Engineer: A histidine sits on a loop at this site, between a proline and a glycine, offering a binder both its ring and the nearby backbone. The target is an insect glutathione transferase, from Diptera, possibly just one domain of it.

Target sequence: MIALLIIRCFRFSRVIMSYLVSVYGKDESLYPKDFRSRAIVDQRLHFDLGTLYQRVVDYYFPTIFFGAHLDQTKKAKLAEALGWFDAMLKPYQWSAANHFTIADISLCVTVSQIEAFQFDLLPYPRVRAWLQKCKDELEPHGYHDINVTGAETLAALFRSKLKQ

Starting minibinder, 68 residues: MTKEELKESIKKDLRKYADAAKKSGNSIISLLLFLHQAQNILIAKMVENDKDYTEDEVMDIVDEAFND

Modelled complex:
């Protein structure tokens, strides 16, 4: 019960992001209105929610909620998704465009959580470079005080549940 | 700890992130970062204390923490 509610809240915050930016956002480049550009942003948001973030949940959350042992099959699935994301970064300077969009916010929250879990990102050089750009871009918006500290809260809980 | 005491503890921890968002200019981006990370606080507190909240209670806690 509790796990399903929290997972729905996680999915809801990613879904509501496009709404909040569309209604209250002043910078149209965050969520472009032209059909082709928006389709790419939307594809990256769907990739984050349905694949990358879901595989973080699949691998880490059983330990967090139930103390379960880590599953190497789910680790491999997460590694696969990071490889797909690394390839998605090749054609653009950002995740979905040559400028910063809400896709970068959504994916950065996911990848910074992966980093906080100390998952090995060395095999994904475009992801690592992109993550640093996101850190620099988001710092005036509270990246460290909000995102890093929040990701560490969950990572610390994970580590406490992993140890015997 | 009672469920009401835990609610106040959660709001106290969330206020640190809400204050950081406000200090960062209360931008749409800082709000999105707050919303994404509030869930990590909620997960941690509920798991550590073996308590649950309804969906409406969770939404109220987050709203109160941000708007206080």
């Amino acid at each position: 019960m509790i796990a399903l509610l929290i997972i729905r809240c996680f999915r809801f915050s990613r879904v509501i992001m496009s709404y909040l930016v569309s209604v209250y956002g002043k910078d149209e480049s965050l969520y472009p209105k032209d059909f082709r550009s928006r389709a790419i942003v939307d594809q990256r948001l769907h990739f984050d929610l349905g694949t990358l973030y879901q595989r973080v949940v699949d691998y880490y959350f059983p330990t967090i909620f139930f103390g379960a042992h880590l599953d190497q099959t789910k680790k491999a699935k997460l590694a696969e998704a990071l490889g797909w994301f690394d390839a998605m970064l090749k054609p653009y300077q950002w995740s979905a465009a040559n400028h910063f969009t809400i896709a970068d916010i959504s994916l950065c929250v996911t990848v910074s959580q992966i980093e906080a879990f100390q998952f090995d990102l060395l095999p994904y050089p475009r992801v690592r470079a992109w993550l640093q750009k996101c850190k620099d871009e988001l710092e005036p918006h509270g990246y460290h005080d909000i995102n890093v500290t929040g990701a560490e809260t969950l990572a610390a809980l994970f580590r406490s549940k992993l140890k015997q | 700890m009672t469920k009401e005491e835990l609610k106040e503890s959660i709001k106290k921890d969330l206020r640190k992130y809400a204050d950081a968002a406000k200090k960062s200019g209360n931008s749409i981006i800082s709000l999105l970062l707050f919303l994404h990370q509030a869930q990590n606080i909620l997960i941690a507190k509920m798991v550590e204390n073996d308590k649950d909240y309804t969906e409406d209670e969770v939404m109220d806690i987050v709203d109160e923490a941000f708007n206080d």

Analyst: That histidine is the target's H141, and most of the remaining site is helical. Every structure and effect here is a model's prediction, so experiments could show something different.

Engineer: The binder's L32, in helix 2, rests against target M17 and I105. Is L32N predicted to leave binding intact?

Analyst: Yes, essentially untouched. Asparagine keeps M17 and loses I105, so that hydrophobic contact seems dispensable. The starting design remains the running best.

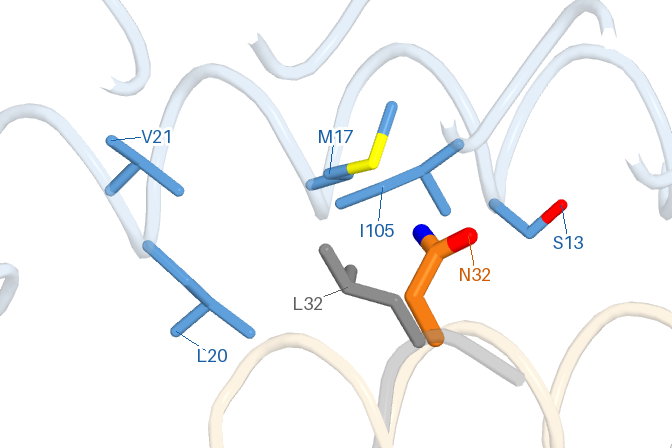
L32N near target M17 and I105, with the old side chain gray, the new one orange and target residues blue. In every panel, a dashed line is a polar contact in that particular model; the text goes by what most predictions agree on, which may be fewer bonds.

Engineer: Binder Q37, also in helix 2, lies against target I146, N147 and G150, hydrogen bonding to N147 and the A151 backbone. Is Q37H beneficial, detrimental or neutral?

Analyst: Detrimental, by prediction, so glutamine stays. Histidine bonds to the backbone of target I146 and G150 instead, and binder Y17, A20 and S24 each lose packing. The rigid ring probably cannot reproduce the reach of glutamine's flexible amide.

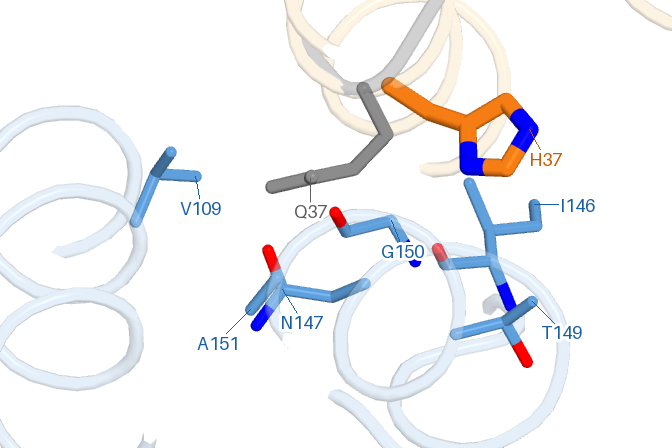
Q37H among target I146, N147, G150 and A151.

Engineer: In helix 1, binder S24 touches target H141 and bonds to the G142 backbone. Might S24Y bind more poorly?

Analyst: No, predicted binding is similar. Tyrosine spreads over target P140, H141, G142 and D145 and bonds to D145, which also gains a salt bridge with binder K23. However, the backbone bond goes and binder L33 leaves H141. Gains and losses may cancel, and serine stays.

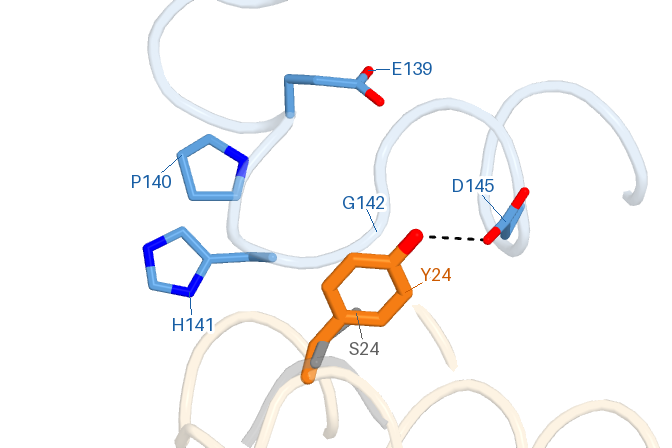
S24Y beside target P140, H141, G142 and D145.

Engineer: Binder M59, in helix 3, has no lasting contact with the target. With M59L, would binding get stronger?

Analyst: No, it is expected to stay about the same. Leucine makes no steady contact either, which fits a mild swap away from the interface. It is not kept.

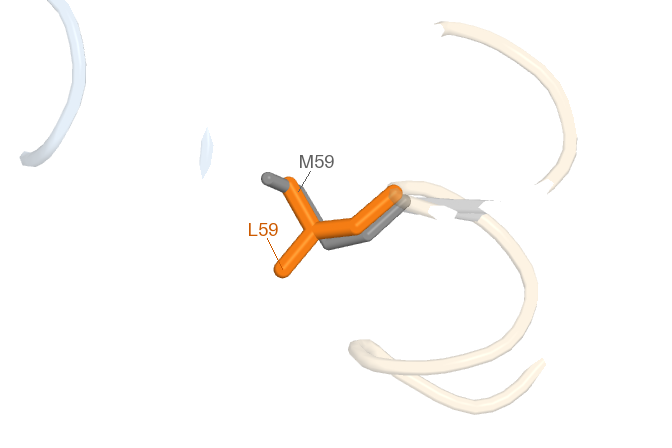
M59L, with no target residue close enough to draw.

Engineer: Binder I29, in helix 2, meets target L30, I105 and H141. Does I29Y bring about stronger binding than the running best?

Analyst: No, modelled binding matches it. Tyrosine keeps target L30 and H141 and trades I105 for F100 and L138, while binder S24 loses its backbone bond and L33 leaves H141. There seems to be room for a ring, but no net benefit, so isoleucine remains.

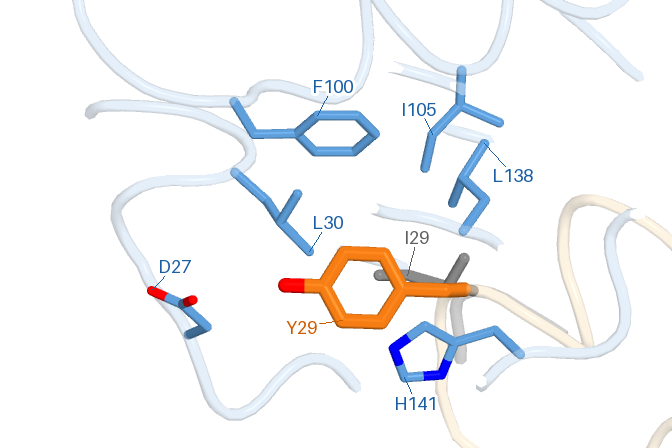
I29Y with target L30, F100, I105, L138 and H141.

Engineer: Binder F66, in helix 3, makes no steady target contact. Does F66Y leave binding intact?

Analyst: Yes, and it improves the predicted binding, so this variant becomes the running best. Tyrosine also stays off the target, and the contacts do not explain the gain. Binder I43 loses touch with target F10, but that happens in several neutral variants too.

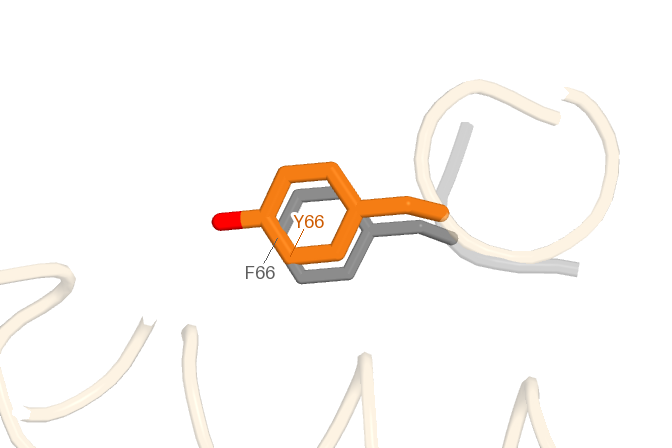
F66Y, with no target residue near enough to be shown.

Engineer: Binder N26 lies in the loop between helices 1 and 2, with no regular target partner. Which label suits N26D: beneficial, detrimental or neutral?

Analyst: Neutral, as computed. Aspartate finds no steady partner either, so its charge apparently has little to act on. Asparagine stays.

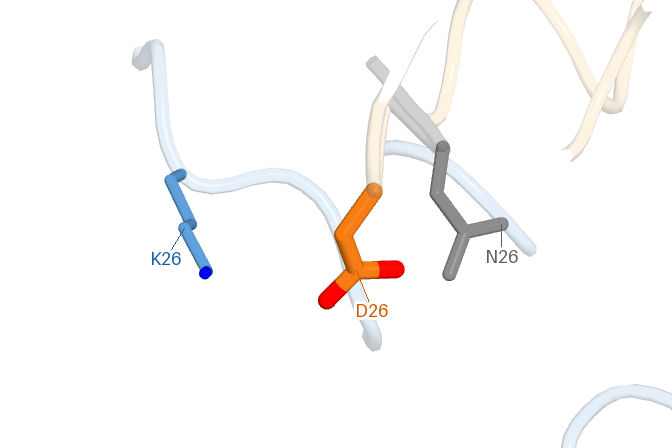
N26D near target K26.

Engineer: In the running best, binder I28 in helix 2 leans on target L20. Might I28V be expected to bind more poorly?

Analyst: No, binding should be similar. Valine touches target L20, V21 and G25, so a smaller branched hydrophobe seems sufficient. A longer list of neighbors need not mean a better design, and valine is not adopted.

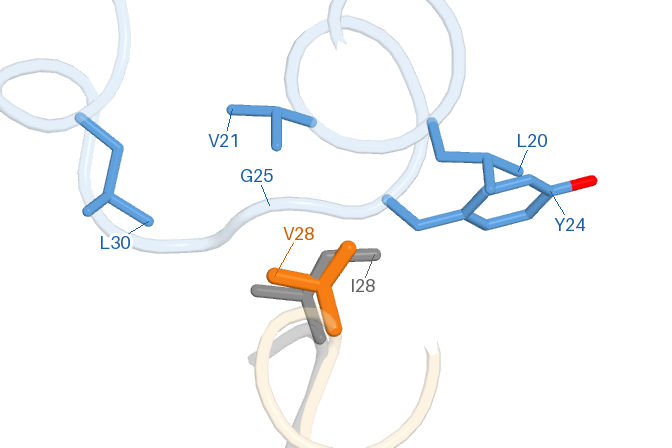
I28V beside target L20, V21 and G25.

Engineer: Binder L33, in helix 2, nestles against target H141, I146 and N147. If the binder carried L33R, would binding strengthen?

Analyst: No, it is predicted to weaken sharply, so leucine stays. This variant yields no reliable bound arrangement, leaving no new contacts to describe. Plausibly, a long, charged side chain cannot be accommodated where a compact hydrophobe fits.

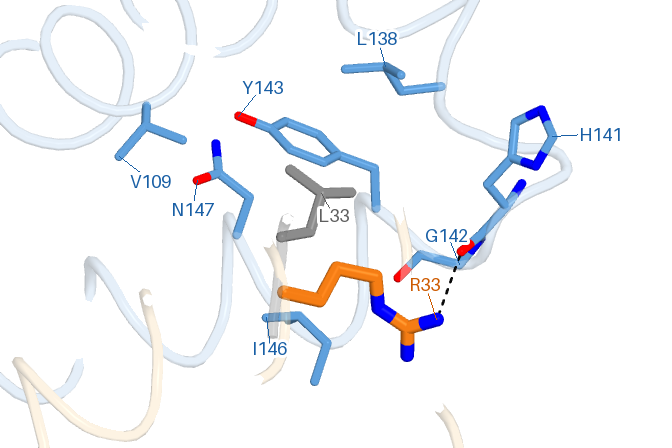
L33R with target H141, I146 and N147.

Engineer: Binder V58, in helix 3, touches target C9. Does V58L give stronger binding than the running best?

Analyst: No, the prediction is about level. Leucine contacts target L5 instead, and binder Y17 shifts a hydrogen bond from target T149 to T153. These look like equivalent exchanges, and valine is retained.

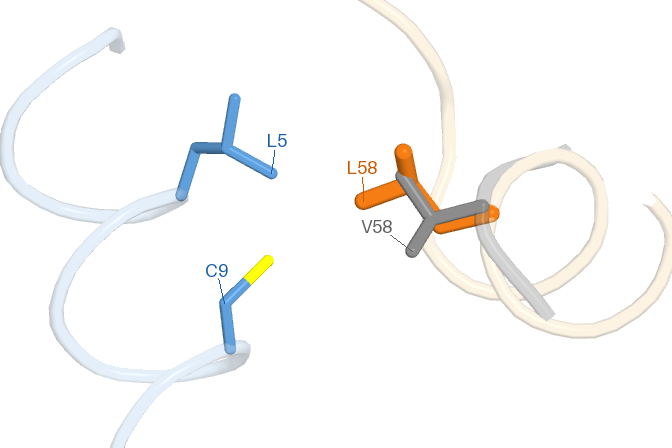
V58L near target L5 and C9.

Engineer: Back to binder L32, which sits against target M17 and I105. Does L32I leave binding intact?

Analyst: Yes, it is essentially unchanged in the model. Like asparagine, isoleucine keeps M17 and loses I105. With both a polar and a nonpolar replacement tolerated, the position appears permissive. Leucine stays.

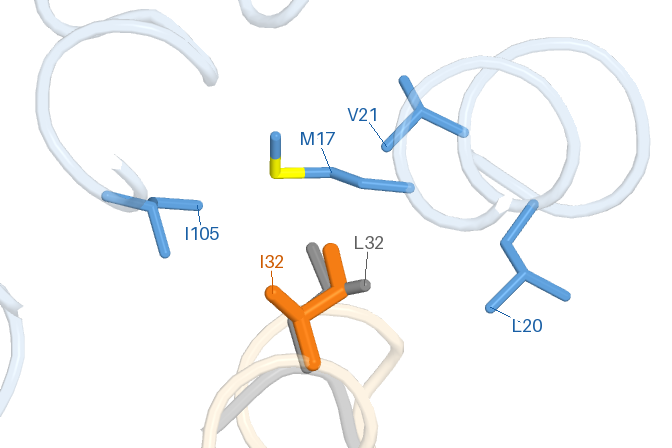
L32I beside target M17 and I105.

Engineer: Binder Y17, in helix 1, lies on target T149 and G150, bonding to their backbone and to the T149 side chain. Is Y17F beneficial, detrimental or neutral?

Analyst: Beneficial, according to the prediction, and it joins F66Y in the running best. Phenylalanine gives up those hydrogen bonds but keeps the packing and adds target I146. Binder S24 gains a bond to the target's P140 backbone, and binder S30 trades a backbone bond with H141 for packing. The ring may settle better without a hydroxyl to satisfy.

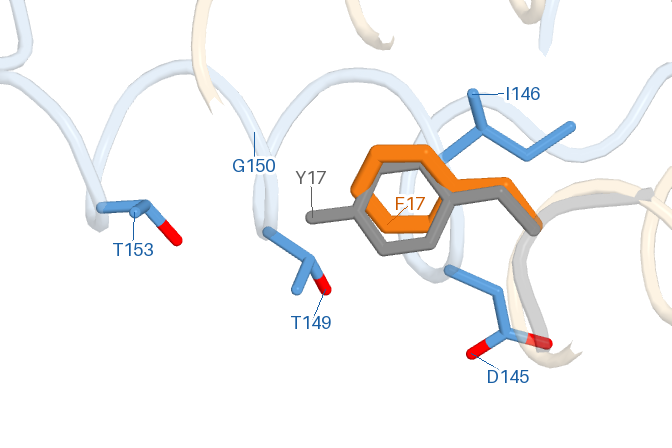
Y17F against target I146, T149 and G150.

Engineer: Binder M59 now just grazes target F10. Might M59I bind more poorly?

Analyst: No, similar binding is expected. Isoleucine reaches target R8, while binder L42 and V58 lose F10. As with leucine, the identity of this side chain seems to matter little, and methionine remains.

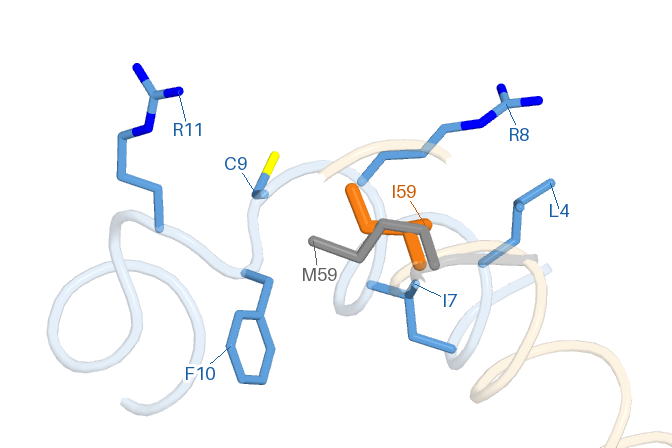
M59I near target R8 and F10.

Engineer: Binder N40, in helix 2, bonds to target Q113 and the G150 backbone, and contacts G150 and L154. Would N40F make binding stronger?

Analyst: No, it would weaken greatly in the model, so asparagine stays. Phenylalanine touches target Y53, V109 and L154 but cannot make either hydrogen bond. Binder S24 and Q39 also lose bonds, to target P140 and Y53, and binder H36 leaves target R14. The bulky ring probably strands polar partners and disturbs its neighbors, which the new packing cannot repay.

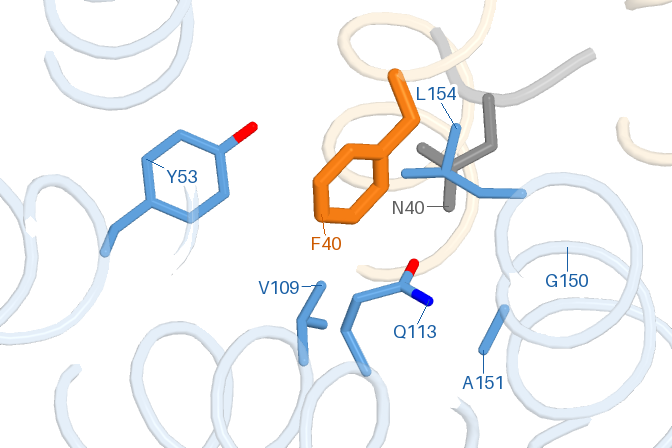
N40F among target Y53, V109, Q113, G150 and L154.

Engineer: Binder E55, in helix 3, starts out in a salt bridge with target R8 but only brushes it in the running best. Does E55R bring about stronger binding?

Analyst: No, computed binding matches the running best. Arginine has no steady target contact, and binder M59 picks up target F12. Tolerance of a charge reversal suggests that the pairing with R8 contributes little by now. The mutation is not carried forward.

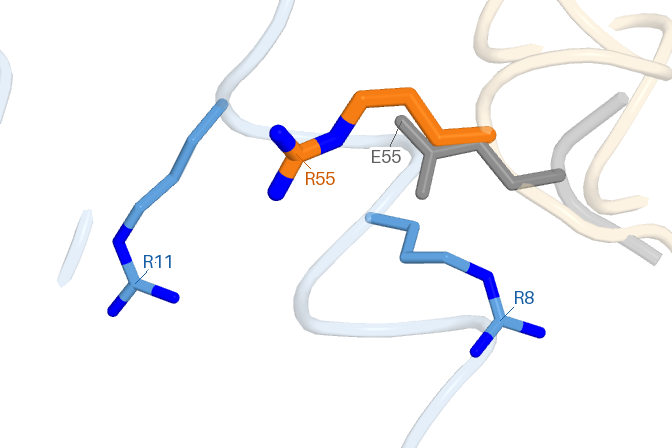
E55R near target R8 and R11.

Engineer: Binder S24 now bonds to the backbone of both target P140 and G142, and still touches H141. On this background, does S24Y leave binding intact?

Analyst: No, it severely impairs predicted binding, and serine is kept. Tyrosine again covers the loop and bonds to target D145, but the backbone bonds are gone and the K23 salt bridge is not gained this time. Binder F17 also loses target I146, and binder I29 loses target L30. Tyrosine may disrupt the fit that comes with Y17F, which could explain why a once neutral mutation is now costly.

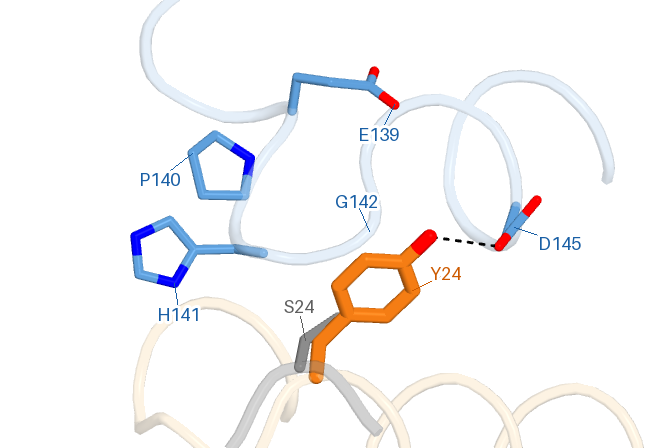
S24Y with target P140, H141, G142 and D145.

Engineer: Binder A38, in helix 2, rests on target F10. How would you label A38G: beneficial, detrimental or neutral?

Analyst: Detrimental, as modelled, so alanine stays. Glycine makes no steady contact, binder L42 also loses F10, and binder S24 loses its bond to target P140. Binder Q39 and S30 gain hydrogen bonds, apparently without compensating. Removing the methyl likely costs packing, and glycine may loosen the helix.

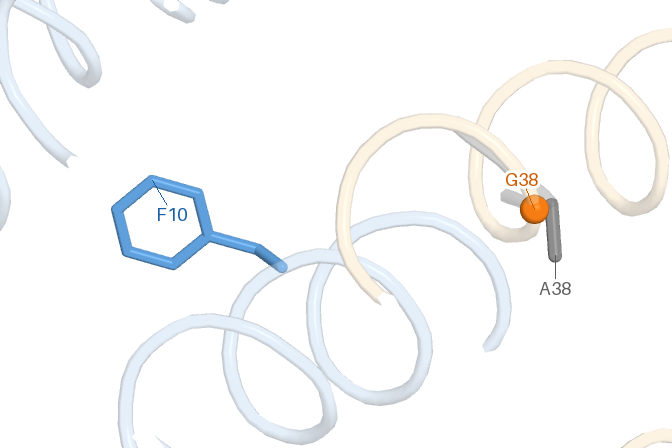
A38G beside target F10.

Engineer: Which design comes out best overall?

Analyst: The one carrying Y17F/F66Y. It is predicted to bind far better than the start, with a confidently modelled interface.

Final sequence: MTKEELKESIKKDLRKFADAAKKSGNSIISLLLFLHQAQNILIAKMVENDKDYTEDEVMDIVDEAYND

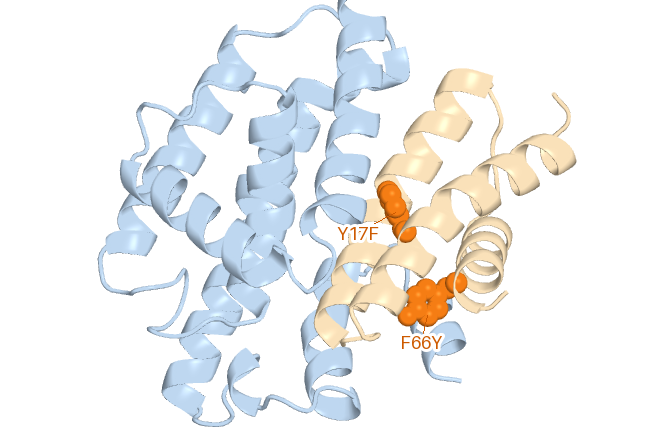
The whole final complex, with the target pale blue, the binder pale orange and side chains that differ from the start as orange spheres.

Engineer: So what does this target want from a binder?

Analyst: The predictions favor an interface carried by helix 2, with both polar and nonpolar anchors. The binder's L33 supplies a compact hydrophobe against target H141 and N147. Its Q37 and N40 supply amides that bond to target N147, Q113 and the backbone at G150 and A151, and its A38 sets a methyl against target F10. Binder H36, I43 and V47 add packing, though no variant tests them.

In helix 1, the predictions favor phenylalanine at position 17, over target I146, T149 and G150, together with a small serine at 24 that bonds to the backbone flanking H141. Tyrosine at 66 is also favored, for no evident interface reason. Binder positions 26, 28, 29, 32, 55, 58 and 59 tolerate the replacements tried.

The changes to avoid, on these predictions, are arginine at 33, rings in place of the amides at 37 and 40, glycine at 38, and tyrosine at 24 in the design carrying Y17F/F66Y.